# Designing a minibinder for a Spizellomyces DUF952 protein

The surface in question, on a DUF952 domain-containing protein from Spizellomyces, comprises a helical stretch, the loop after it and one residue of a strand, mixing hydrophobic and acidic side chains. All structures and binding effects described here come from computation, with none measured in a laboratory.

Target, possibly a single domain: MSFKSSPPTTLYKILTVSEHEELQLKNLAFEPYWRGTSLDHTDGFIHLSNAKQAPIVADRFYQDQPEIVLLKIPYTLLQDSVKFELPCPPGASPEERLKLKEAESKEVENGESELFPHLYGELDLSAESLEWEIVNRTETGFKESMSRLKW

Starting 93-residue binder: MIKEVIKSIKKIADKVIEKVKKRKDLSRKKKILVLFKLMRIIQRPFSRLLKKGKGDDKLIAEIEAEYEKLYKKVVKALQEVLLEGDEGESEER

Modelled complex:
């Protein structure tokens, strides 16, 4: 993926507290190669976010959680396996997928703001460069708690 | 929902214990560390389940019983590692 702006240094995975605890157990069981959440398995890739997207995703999909866990992943760990793509509706036809790929090319030219990082493959949860942060919801949601994420 | 969460935790915890027993490349100190981490990690989800079950005495008793069974299983595994002695540590090679 060629970037018109600065490439990200960090990509993010948002997890519930329960999901995080299951991953900690997988690491202890010496099974650190993770293929994502149930949704990620259904879609065929691990959904990630950049620093601008992560607070929006947290507010949109995790407002019923008093806290979440943010997994911070150095981009260099992933770059060969990450594609920046537009969201694809479930059951999209081949024609719809082609139109989406054409729109993605335009988004690259226009600064990549609508492209979401998708990890095709596994994530090694034992990698020492991974960082984990517990993020609490405030009265206004998660954006305040996530205002200083690294690009 | 609660029973499924407990089942998931137990399944993975059993896997950790099994791997600790089977991995000949783990030192005794590493096995002990893994098992102590396991004890700490399982506490939090059970604590949340007890909060969800507040007001339902039968459910709370069930959650507590499942936690106790799992905790005892981890302690037994830890005791077995401690009884391995110096031979367990030399297997690290």
């Amino acid at each position: 993926m060629s970037f018109k702006s600065s490439p990200p240094t960090t990509l993010y995975k948002i997890l519930t507290v329960s999901e995080h605890e299951e991953l900690q157990l997988k690491n202890l069981a010496f099974e650190p190669y993770w293929r994502g959440t149930s949704l990620d398995h259904t879609d065929g890739f691990i959904h990630l976010s950049n620093a601008k997207q992560a607070p929006i995703v947290a507010d949109r999909f995790y407002q019923d959680q008093p806290e979440i866990v943010l997994l911070k992943i150095p981009y260099t760990l992933l770059q060969d396996s990450v594609k920046f793509e537009l969201p694809c509706p479930p059951g999209a036809s081949p024609e719809e997928r082609l139109k989406l790929k054409e729109a993605e090319s335009k988004e690259v030219e226009n600064g990549e703001s609508e492209l979401f990082p998708h990890l095709y493959g596994e994530l090694d949860l034992s990698a020492e460069s991974l960082e984990w942060e517990i993020v609490n919801r405030t009265e206004t949601g998660f954006k305040e708690s996530m205002s200083r994420l690294k690009w | 929902m609660i029973k499924e969460v407990i089942k998931s935790i137990k399944k993975i915890a059993d896997k950790v214990i099994e791997k600790v027993k089977k991995r000949k490349d783990l030192s005794r100190k590493k096995k002990i560390l893994v098992l102590f981490k396991l004890m700490r990690i399982i506490q939090r989800p059970f604590s949340r389940l007890l909060k969800k079950g507040k007001g339902d005495d039968k459910l709370i008793a069930e959650i507590e019983a499942e936690y106790e069974k799992l905790y005892k299983k981890v302690v037994k595994a830890l005791q077995e590692v401690l009884l391995e002695g110096d031979e367990g540590e030399s297997e690290e090679r």

The starting design cannot be placed reliably on the target. Each mutant is built from, and compared with, the current lead. Substitutions always refer to the binder.

## K19Q and G53A

What do K19Q in helix 1 and G53A in helix 2 do? Together they are predicted to strengthen binding, and this mutant becomes the current lead. The binder now has a defined placement, with Gln19 against target Phe30, while Ala53 makes no consistent contact. Neutral glutamine may suit the aromatic neighbor and alanine may steady the helix, but their contributions cannot be separated.

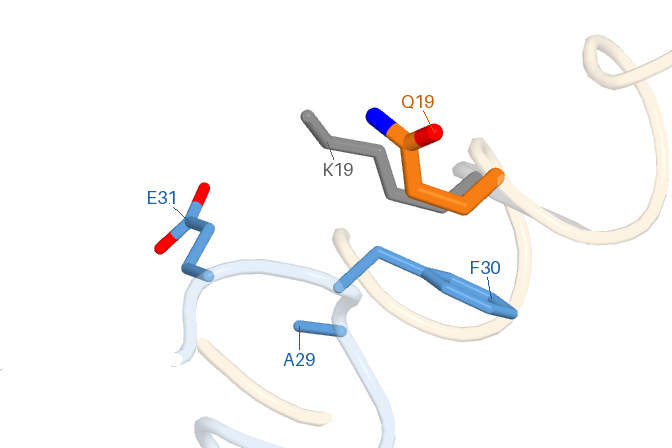
K19Q near target Ala29, Phe30 and Glu31, with the old side chain gray, the new one orange and target residues blue. Dashes in these pictures mark polar contacts in a single prediction; the discussion ignores those that don't recur across predictions.

## L26A and L38K

How do L26A in the loop and L38K in helix 2 fare? They are predicted to weaken binding greatly and are dropped. Binder Leu26 rests on target Phe30, and binder Leu38 grazes target Leu25 and Leu28, whereas the mutant has no reliable placement. Either losing hydrophobic bulk or bringing charge near the leucines could be responsible.

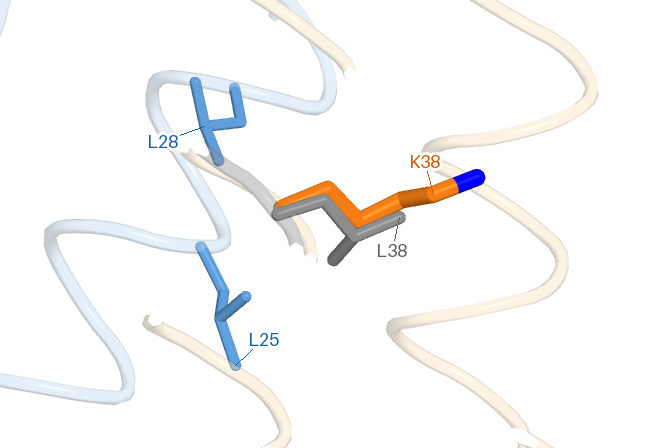
L38K near target Leu25 and Leu28, with the mutant laid onto the earlier design's pose.

## V16M and P45F

What about V16M in helix 1 with P45F in helix 2? The pair is predicted to diminish binding sharply, so the current lead stays. Binder Val16 sits against target Leu28 and Ala29, and binder Pro45 brushes target Glu21. With both enlarged, the binding mode becomes uncertain, perhaps through crowding.

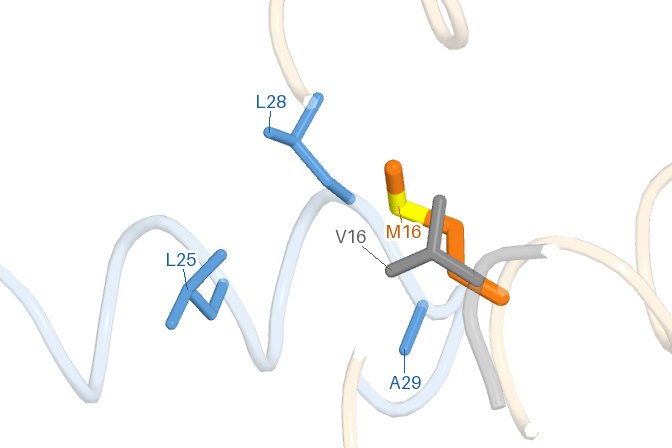
V16M near target Leu25, Leu28 and Ala29.

## V34L and I41M

How does helix 2 take V34L and I41M? This mutant is predicted to weaken binding greatly and is set aside. Binder Val34 skims target Leu28, while binder Ile41 lies against target Gln24, Leu25 and Leu28. The mutant cannot be positioned dependably although both replacements are hydrophobic, suggesting that shape matters at one or both sites.

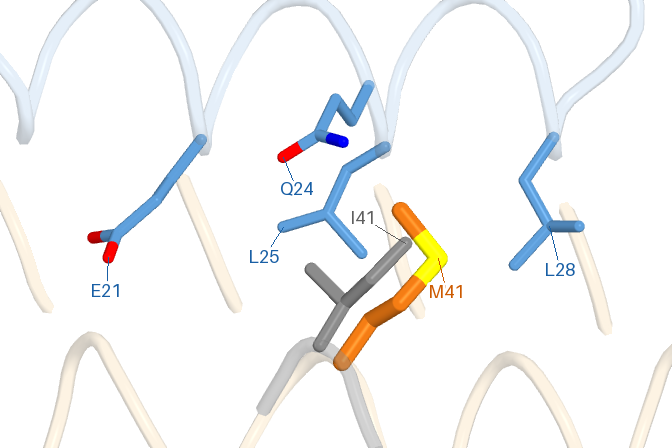
I41M near target Glu21, Gln24, Leu25 and Leu28.

## P45G

What does P45G do in helix 2? It is predicted to diminish binding and is not kept. The proline makes only glancing contact with target Glu21, yet with glycine the placement becomes unreliable. Proline may help set the local backbone shape.

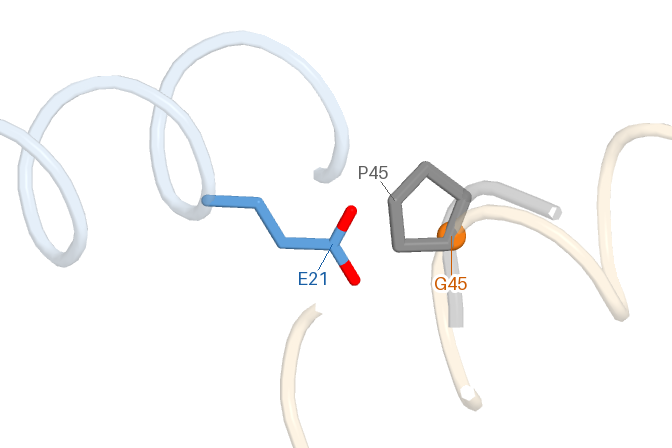
P45G near target Glu21.

## S8I and K15Y

What follows from S8I and K15Y in helix 1? They are predicted to weaken binding severely and are discarded. Binder Ser8 grazes target Glu22, and binder Lys15 forms a salt bridge with target Glu31. The mutant has no dependable placement. Tyrosine cannot supply that charge pairing, though isoleucine beside an acid may also contribute.

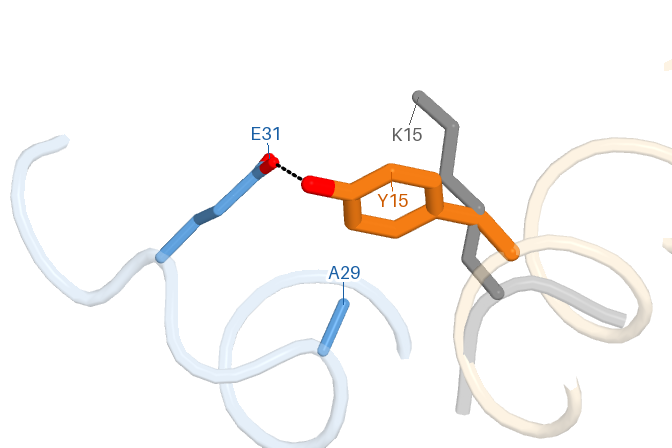
K15Y near target Ala29 and Glu31.

## I12L

How does I12L in helix 1 compare? It is predicted to boost binding greatly, giving a new current lead. Isoleucine contacts target Leu25, while leucine also reaches target Glu22, and binder Gln19 gains contact with target Ala29. Removing the branch next to the backbone may let the helix settle more favorably.

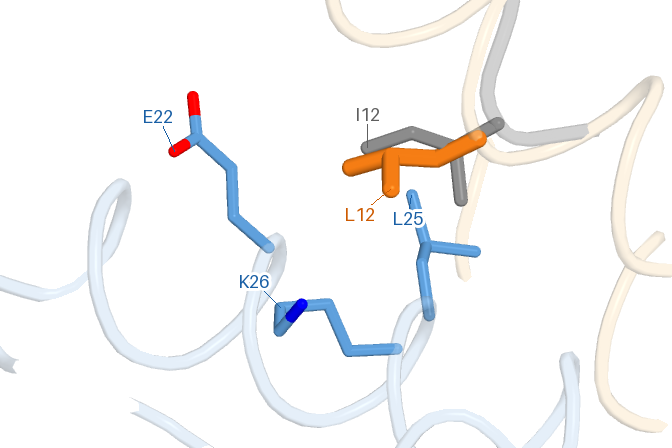
I12L near target Glu22, Leu25 and Lys26.

## K52Q

What is the effect of K52Q in helix 2? It is predicted to leave binding about the same and is not adopted. Neither side chain touches the target consistently, which probably makes the charge unimportant here.

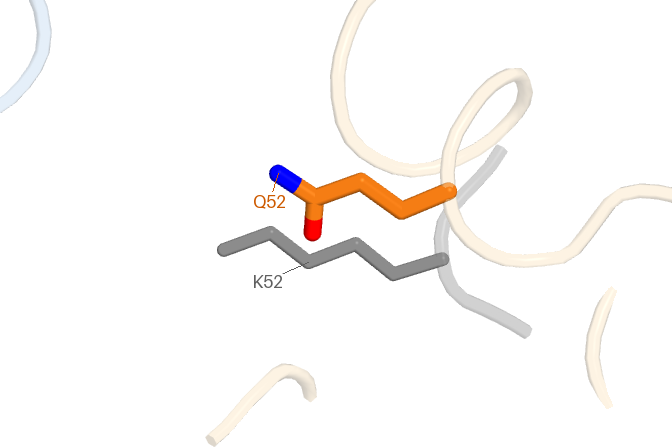
K52Q, with no target residue close enough to draw.

## L26Y

What happens with L26Y in the loop? It is predicted to diminish binding greatly, so leucine stays. Tyrosine still meets target Phe30, but binder Gln19 loses its contact with that ring. The bulkier side chain may disturb how its neighbors fit.

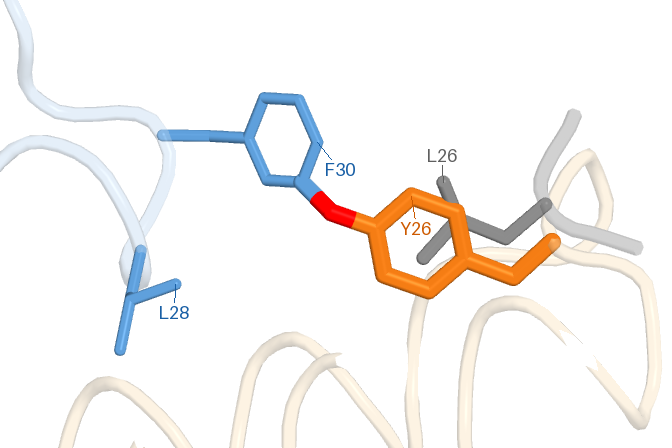
L26Y near target Leu28 and Phe30.

## L12F and L26V

How do L12F in helix 1 and L26V in the loop perform? They are predicted to weaken binding sharply, and neither is retained. Binder Phe12 keeps the contacts with target Glu22 and Leu25, and binder Val26 still meets target Phe30. The contacts do not explain the decline.

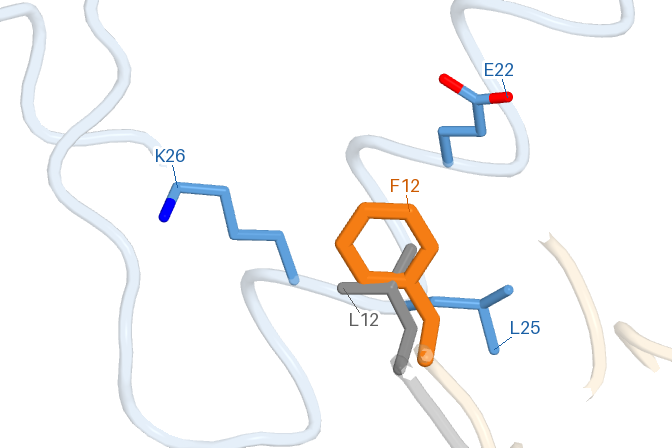
L12F near target Glu22, Leu25 and Lys26.

## L12A and V34I

What comes of L12A in helix 1 with V34I in helix 2? The combination is predicted to strengthen binding and becomes the current lead. Binder Ala12 gives up target Glu22 but keeps Leu25. Binder Ile34 touches both target Leu28 and Phe30, where valine meets only Leu28. That extra hydrophobic reach may help, although neither substitution is tested alone.

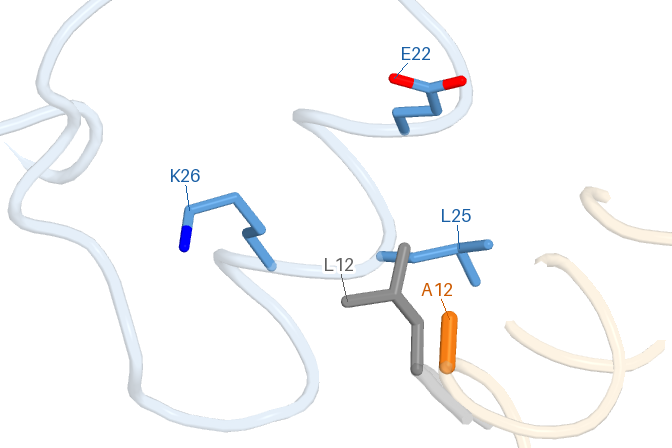
L12A near target Glu22, Leu25 and Lys26.

## K37Q and L49F

How do K37Q and L49F in helix 2 compare? They are predicted to leave binding essentially unchanged and are not carried forward. Binder Gln37 lies against target Leu28 as lysine does, suggesting that the contact needs no charge. Binder position 49 makes no lasting contact either way. Binder Ile34 loses its contact with target Leu28, without an evident net cost.

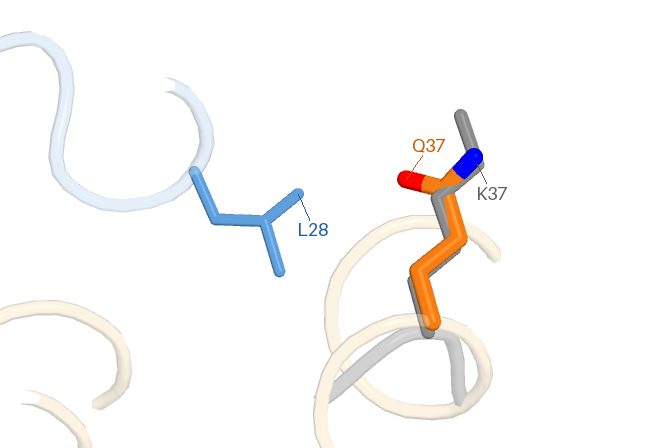
K37Q near target Leu28.

## I34A and I41M

What do I34A and I41M do in helix 2? They are predicted to diminish binding severely and are dropped. Between them, the two isoleucines cover target Gln24, Leu25, Leu28 and Phe30. Shortening one and making the other more flexible leaves the placement uncertain, plausibly by loosening this hydrophobic fit.

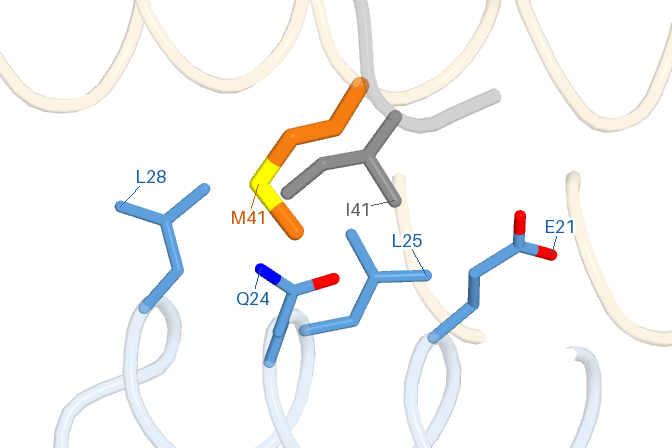
I41M near target Glu21, Gln24, Leu25 and Leu28.

## Q19M

How does Q19M in helix 1 fare? It is predicted to weaken binding, so glutamine stays. Methionine keeps the contacts with target Ala29 and Phe30, and binder Ser8 even gains a hydrogen bond to target Glu22. These contacts leave the result unexplained.

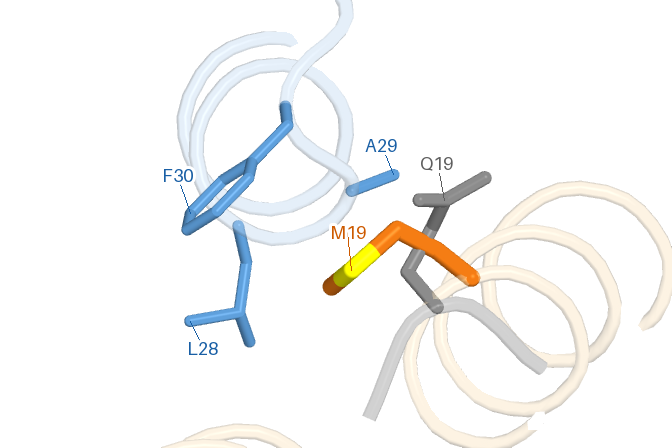
Q19M near target Leu28, Ala29 and Phe30.

## I34A

What does I34A in helix 2 do alone? It is predicted to weaken binding greatly and is not kept. Isoleucine spans target Leu28 and Phe30, whereas alanine only brushes Leu28. Lost hydrophobic contact is the likely cause, and could account for the earlier decline alongside I41M.

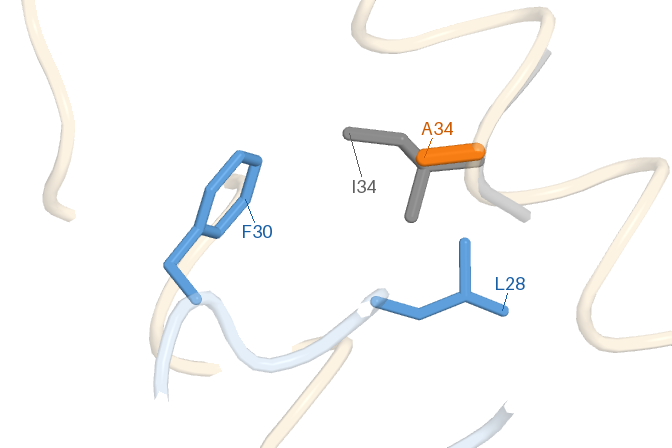
I34A near target Leu28 and Phe30.

## I34Q and L38E

What results from I34Q and L38E in helix 2? They are predicted to diminish binding sharply, and the current lead stands. Binder Ile34's contacts with target Leu28 and Phe30 vanish, as does binder Leu38's light touch on target Leu25 and Leu28, and the binder sits differently. Polar and charged side chains probably suit this hydrophobic patch poorly.

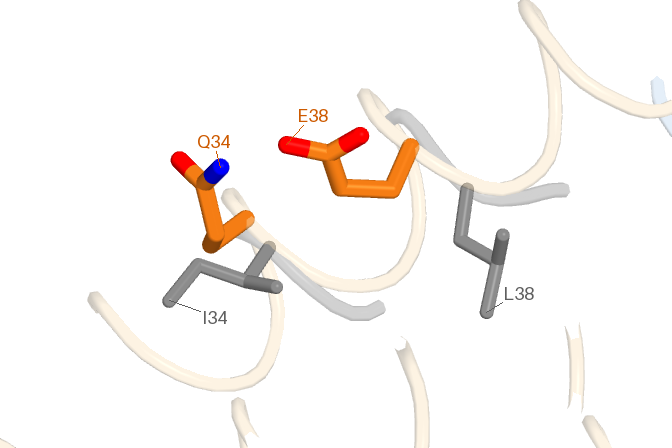
I34Q and L38E, with the old binder laid onto the new pose and no target residue close enough to draw.

## What this target wants

The best design carries I12A, K19Q, V34I and G53A. It is predicted to strengthen binding greatly over the start, with a confidently modelled interface.

Final sequence: MIKEVIKSIKKAADKVIEQVKKRKDLSRKKKILILFKLMRIIQRPFSRLLKKAKGDDKLIAEIEAEYEKLYKKVVKALQEVLLEGDEGESEER

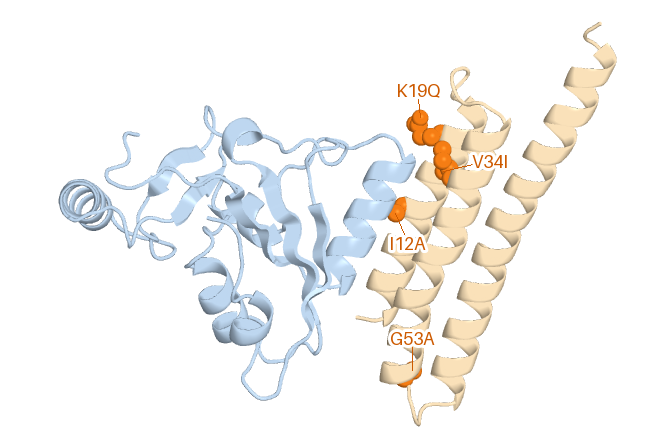
The final complex, with the target pale blue, the binder pale orange and side chains that differ from the start as orange spheres.

The predictions favor hydrophobic cover for target Leu25, Leu28, Ala29 and Phe30, supplied by binder Val16, Leu26, Ile34 and Ile41. Binder position 12 accommodates leucine or, alongside Ile34, alanine. Glutamine is preferred to methionine at binder position 19, and the long side chains of binder Arg23 and Lys37 lie against target Phe30 and Leu28, respectively.

Around this patch, the model pairs positive residues with acids: binder Lys15, Arg44 and Arg48 form salt bridges with target Glu31, Glu67 and Glu21, respectively. The two arginines are never varied, so their importance is untested.

The predictions most clearly disfavor alanine at binder position 34, tyrosine at 26 and glycine at 45. Paired substitutions also caution against charge at 38, methionine at 41 and loss of Lys15. Throughout, the predictions favor a well-fitting shape over added bulk or hydrophobicity alone.